The target is holo-ACP synthase from Archangiaceae: MRLVGHGIDIVEVGRIRDLLATSREDFEPAWFTSVEQEAARQHPDPAAFYARRHAAKEAVLKALGTGLTQDIAPIDVEIQAQESGAPVVVLSGGALAVAKQLGIRRWLLSISDTEHLAIASALALQDDS

The starting nanobody, numbered sequentially rather than by an antibody scheme: QVQLQESGGGLVQAGGSLRLSCTASGRTLYIEAMGWFRQAPGKDREFVAAIILSDGSTDNAGSVKGRFTISRDNAKNTVYLQMNSLKPEDTAVYYCAAAENPYTSFRRSVIYWGQGTQVTVSS

All structures and binding effects here are computed, not measured, and may be mistaken.

Our first candidate is F106->A + S109->R, in the binder's CDR3 loop. F106 only grazes the target's L68, and S109 its I72 and P74. Predicted affinity falls. The model cannot place this variant reliably, so we have no new contacts to read and cannot tell which substitution is responsible.

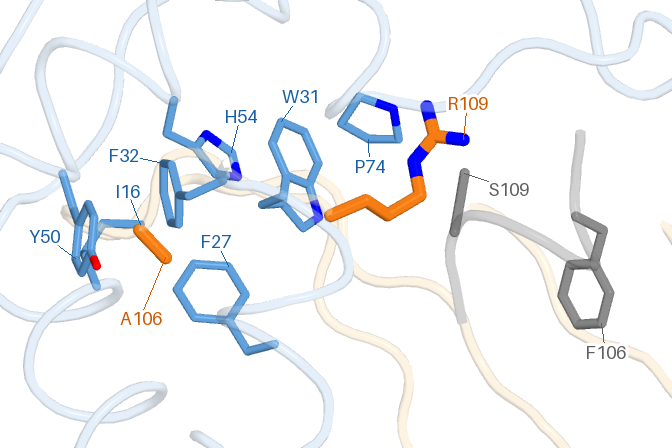
F106->A + S109->R laid onto the earlier pose near target F27, W31 and P74, with old side chains gray, new ones orange and target residues blue. Here and below, any dashes link polar atoms that lie close in one sampled model; only those that persist from model to model count as bonds in the text.

Next, T104->D changes a threonine that nestles among the target's L61, I72, A73 and P74. The calculation disfavors it. No dependable pose emerges, but burying a charge among those nonpolar side chains is probably costly.

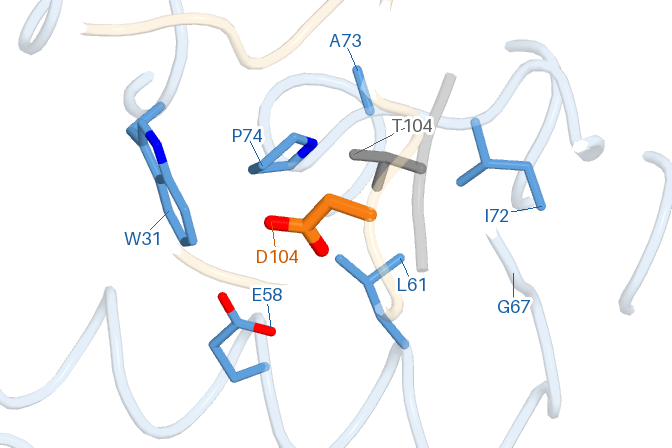
T104->D among target L61, I72, A73 and P74.

Y112->F takes the hydroxyl off a ring resting against the target's L19. This candidate is predicted to bind better, and we carry it forward. The ring still meets L19, so the contacts don't explain the gain; perhaps a less polar ring suits the leucine.

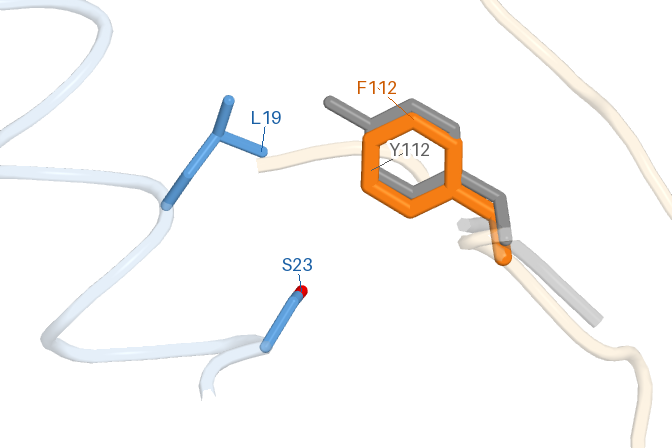
Y112->F beside target L19 and S23.

Now take E100->D, which shortens an acid that forms a salt bridge with the target's R15. Predicted affinity rises sharply, making this the best design so far. Aspartate keeps the bridge, hydrogen-bonds to target W31 and H54, and lies against W31. The binder's Y30 also picks up target D18 and L19. The shorter chain seems to hold its carboxylate where several partners can reach it.

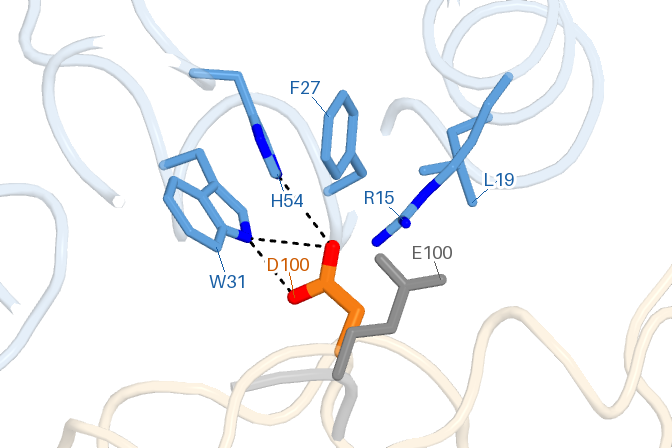
E100->D with target R15, W31 and H54.

D100->E + S109->A lengthens that well-connected acid again and trims the serine near target I72 and P74. The pair is predicted to bind much worse. Glutamate retains only the R15 bridge, alanine makes no lasting contact, and the binder's Y30 lets go of D18 and L19. Given the previous candidate, the longer acid is the likely culprit.

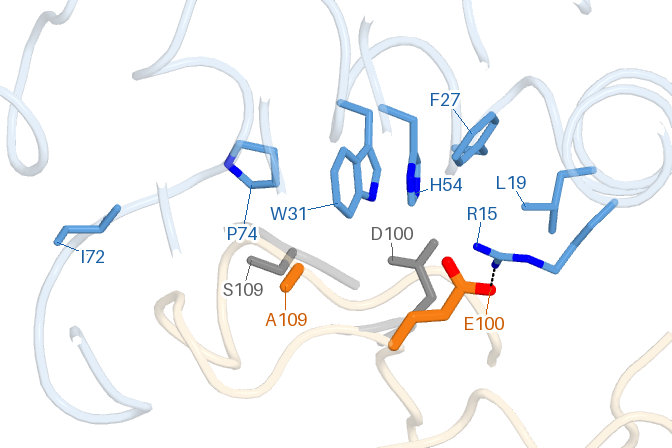
D100->E + S109->A near target R15, W31, H54, I72 and P74.

What about D100->S, a small neutral residue facing the target's R15, W31 and H54? It is strongly disfavored by the calculation. Serine hardly reaches those partners, and the salt bridge is gone. Apparently this position needs both aspartate's charge and its length.

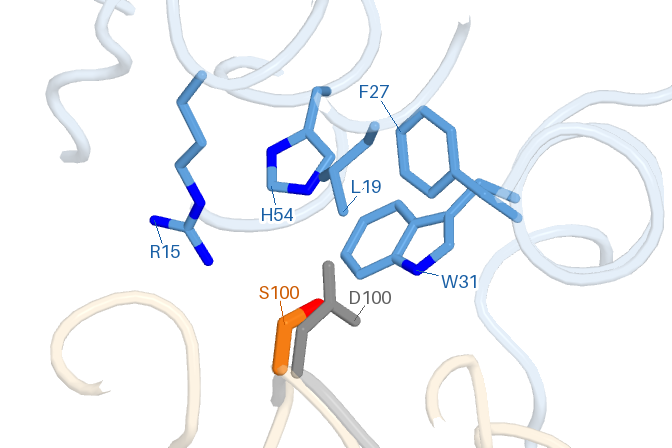
D100->S facing target R15, W31 and H54.

Then comes S105->T + I111->V. S105 hydrogen-bonds to the backbone of target I72, while I111 leans on target D26 and F27. Predicted affinity falls steeply. Threonine keeps I72 and adds target D71, whereas valine keeps F27 but loses D26. Reduced packing might matter, though we cannot separate the two effects.

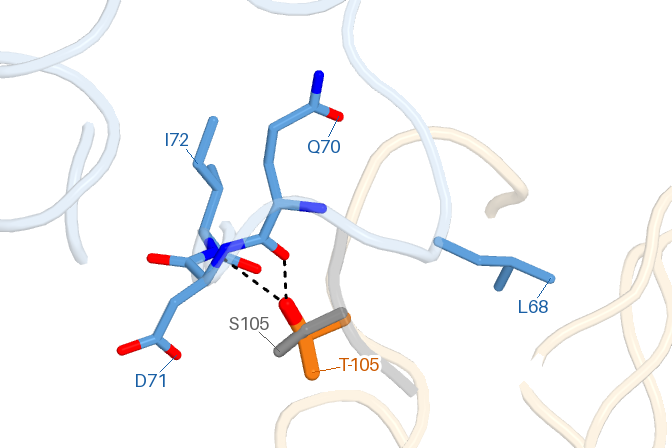
S105->T alongside target Q70, D71 and I72.

F112->W enlarges the ring on the target's L19. Predicted binding is essentially unchanged, so phenylalanine stays. Tryptophan still covers L19 and adds a hydrogen bond to target S23. Such a bond may earn little if it merely replaces one to water.

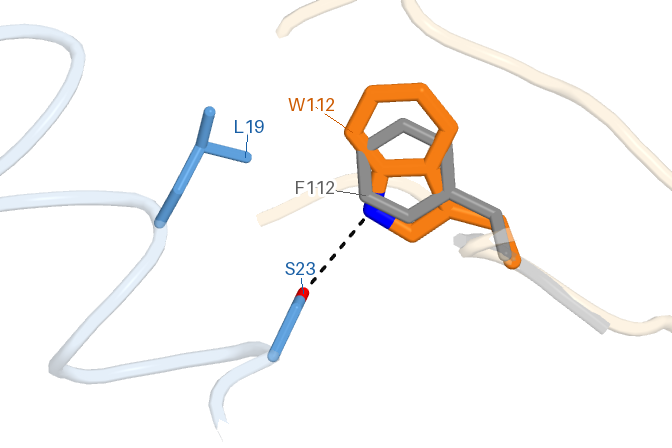
F112->W beside target L19 and S23.

Over in CDR2, I51->P replaces a residue that just brushes the target's L68. This is predicted to diminish binding greatly. Proline makes no sustained contact, and the binder's D59 comes away from target L68 and T69. Lacking a backbone NH, proline plausibly distorts the strand supporting this part of the interface.

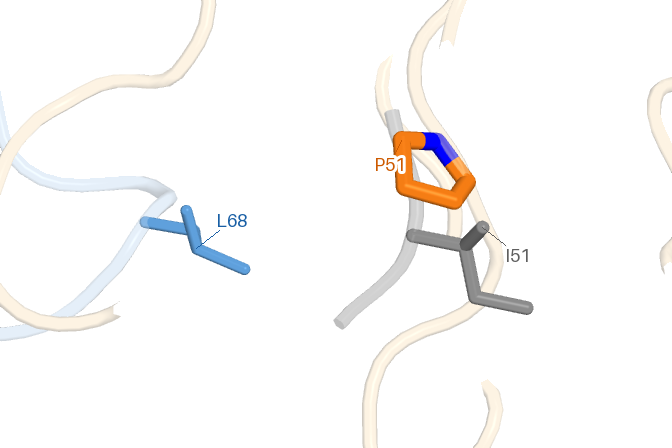
I51->P near target L68.

Back in CDR3, consider R108->K + S109->V. The arginine forms salt bridges with target D71 and D76 and touches A73; the serine skims I72 and P74. The calculation heavily disfavors the pair. Lysine holds D71 and A73 but loses D76, valine settles against P74, and the binder's S105 loses a hydrogen bond to I72. Either the missing bridge or crowding by valine could be responsible.

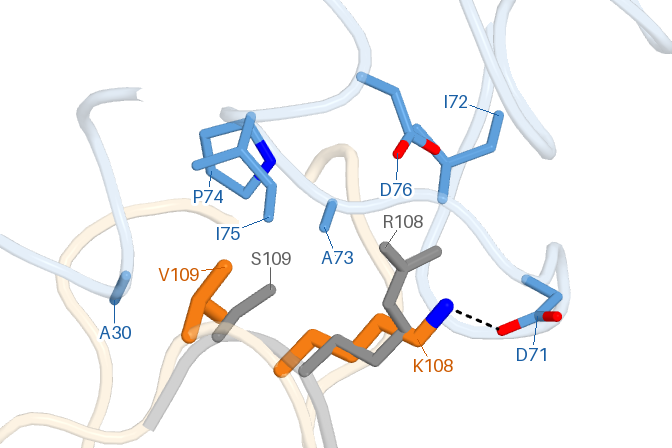
R108->K + S109->V with target D71, A73, P74 and D76.

V110->M alters a residue with only glancing contact to the target's D26 and A30. Predicted affinity falls a long way. Methionine finds no stable partner, and again the binder's S105 loses a hydrogen bond to I72. That suggests an indirect effect: valine may help shape the loop.

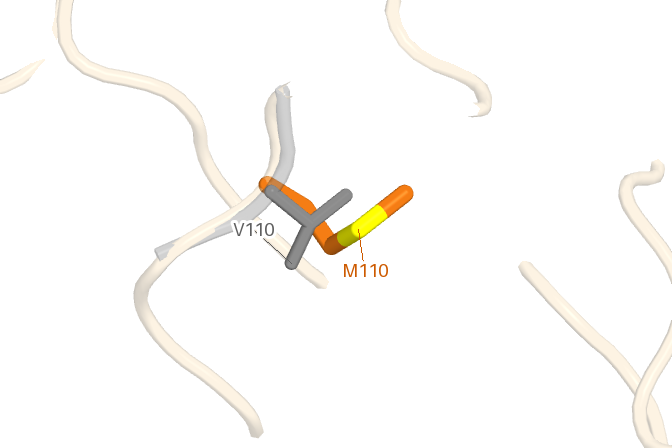
V110->M, with no target residue near enough to draw.

Now for N101->S + R108->Y. N101 sits against the target's W31, and R108, remember, pairs with its D71 and D76. This candidate is predicted to bind better, and both substitutions stay. Serine keeps W31 and hydrogen-bonds to target E58. Tyrosine gives up the salt bridges but hydrogen-bonds to D71 and lies across D71 and A73. Packing and hydrogen bonding may compensate for the lost charge pairing, although neither substitution can be credited alone.

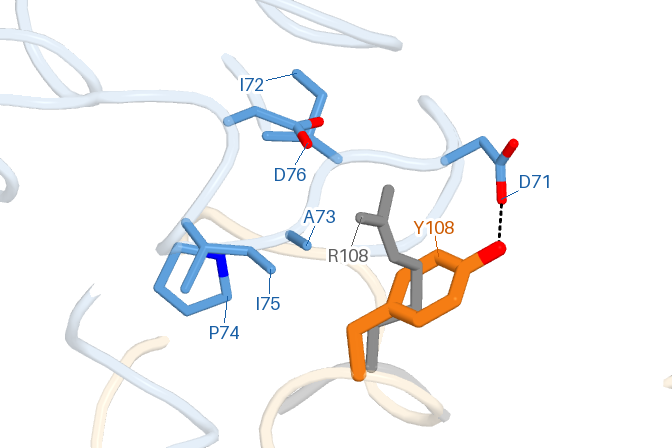
R108->Y with target D71, A73 and D76.

In T104->I + F112->Y, the outgoing threonine touches target L61, I72 and P74, and the phenylalanine touches L19. Against the best design so far, predicted affinity falls sharply. Isoleucine actually touches more, adding target W31 and A73, while tyrosine keeps L19. We have already seen phenylalanine preferred at 112, and isoleucine may be too bulky for its niche, but the contacts don't settle it.

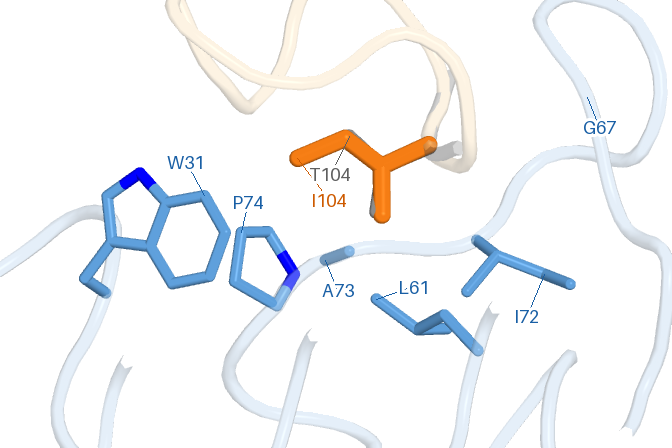
T104->I among target W31, L61, I72, A73 and P74.

I52->L + T104->Q changes that same threonine, together with an isoleucine resting on the target's L68. The variant is predicted to bind far worse. Its placement is too uncertain to give contacts. Glutamine may be too long and polar for the threonine's niche, though leucine could contribute too.

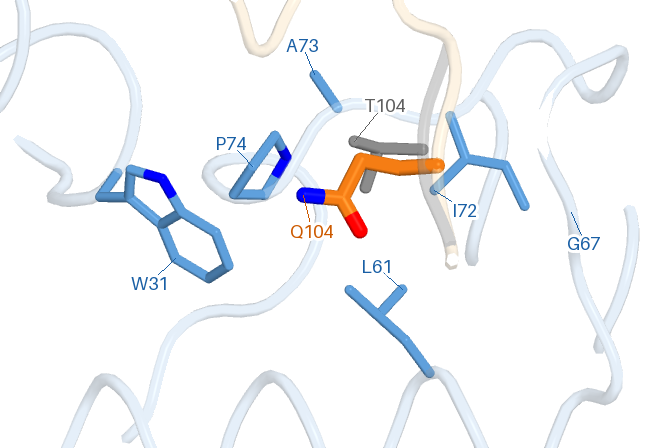
T104->Q among target L61, I72, A73 and P74.

A33->V + F106->L involves a CDR1 alanine with no persistent contact and the phenylalanine at the fringe of target L68. Together they are predicted to boost binding, and we keep both. Valine now reaches L68, while leucine stays off the target. Elsewhere, the binder's D100 and T104 recover contacts that had lapsed, with R15 and A73 respectively. Extra nonpolar packing around L68 is a plausible reason, but neither substitution is tested alone.

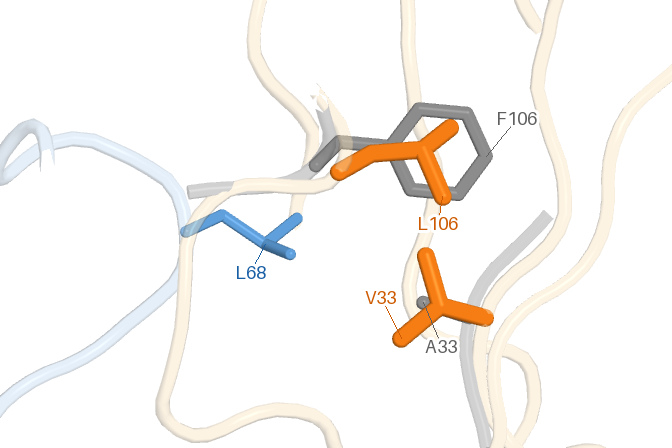
A33->V + F106->L near target L68.

With V33->Y + F112->V, the residue on target L68 grows, and the one now touching target L19 and S23 shrinks. The calculation strongly disfavors this candidate. Tyrosine still meets L68, but valine at 112 loses its hold on the target. Removing that ring probably hurts, and tyrosine's bulk may add to the cost.

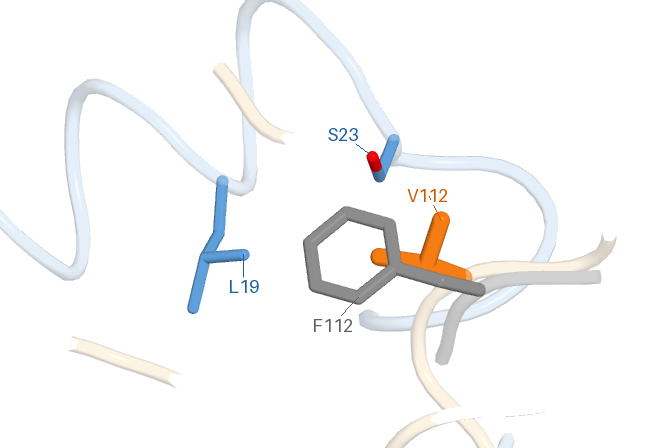
F112->V beside target L19 and S23.

So the best design overall carries A33->V + E100->D + N101->S + F106->L + R108->Y + Y112->F. It has a confidently modelled interface and is predicted to bind far better than the start.

Here is its sequence: QVQLQESGGGLVQAGGSLRLSCTASGRTLYIEVMGWFRQAPGKDREFVAAIILSDGSTDNAGSVKGRFTISRDNAKNTVYLQMNSLKPEDTAVYYCAAADSPYTSLRYSVIFWGQGTQVTVSS

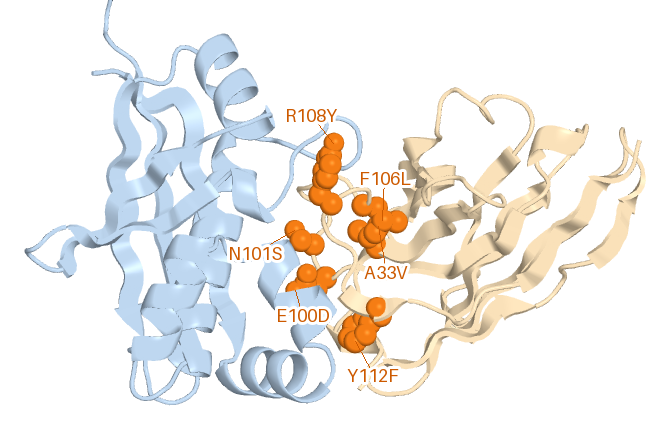
The whole final complex, with the target pale blue, the binder pale orange and side chains that differ from the start as orange spheres.

What, then, does this target want? The predictions favor an interface carried mainly by CDR3. The clearest preference is aspartate at binder position 100, a short acid that reaches target R15, W31 and H54. At 112 they favor an aromatic ring against target L19, with phenylalanine and tryptophan about equal. They favor keeping the small T104 among target L61, I72, A73 and P74, and S105 along the backbone of I72. The binder's Y30 and Y103 also make contacts, though neither is varied.

Other preferences come only as pairs. Serine at 101 with tyrosine at 108 offers hydrogen bonds to target E58 and D71. Valine at 33, accompanied by leucine at 106, joins the binder's I52 and D59 around target L68.

The predictions argue against lengthening or neutralizing D100, putting a negative charge at 104, and placing proline at 51 or methionine at 110, even though those last two positions scarcely meet the target. More tentatively, since the evidence comes from paired substitutions, they discourage a larger residue at 104 and a small one at 112.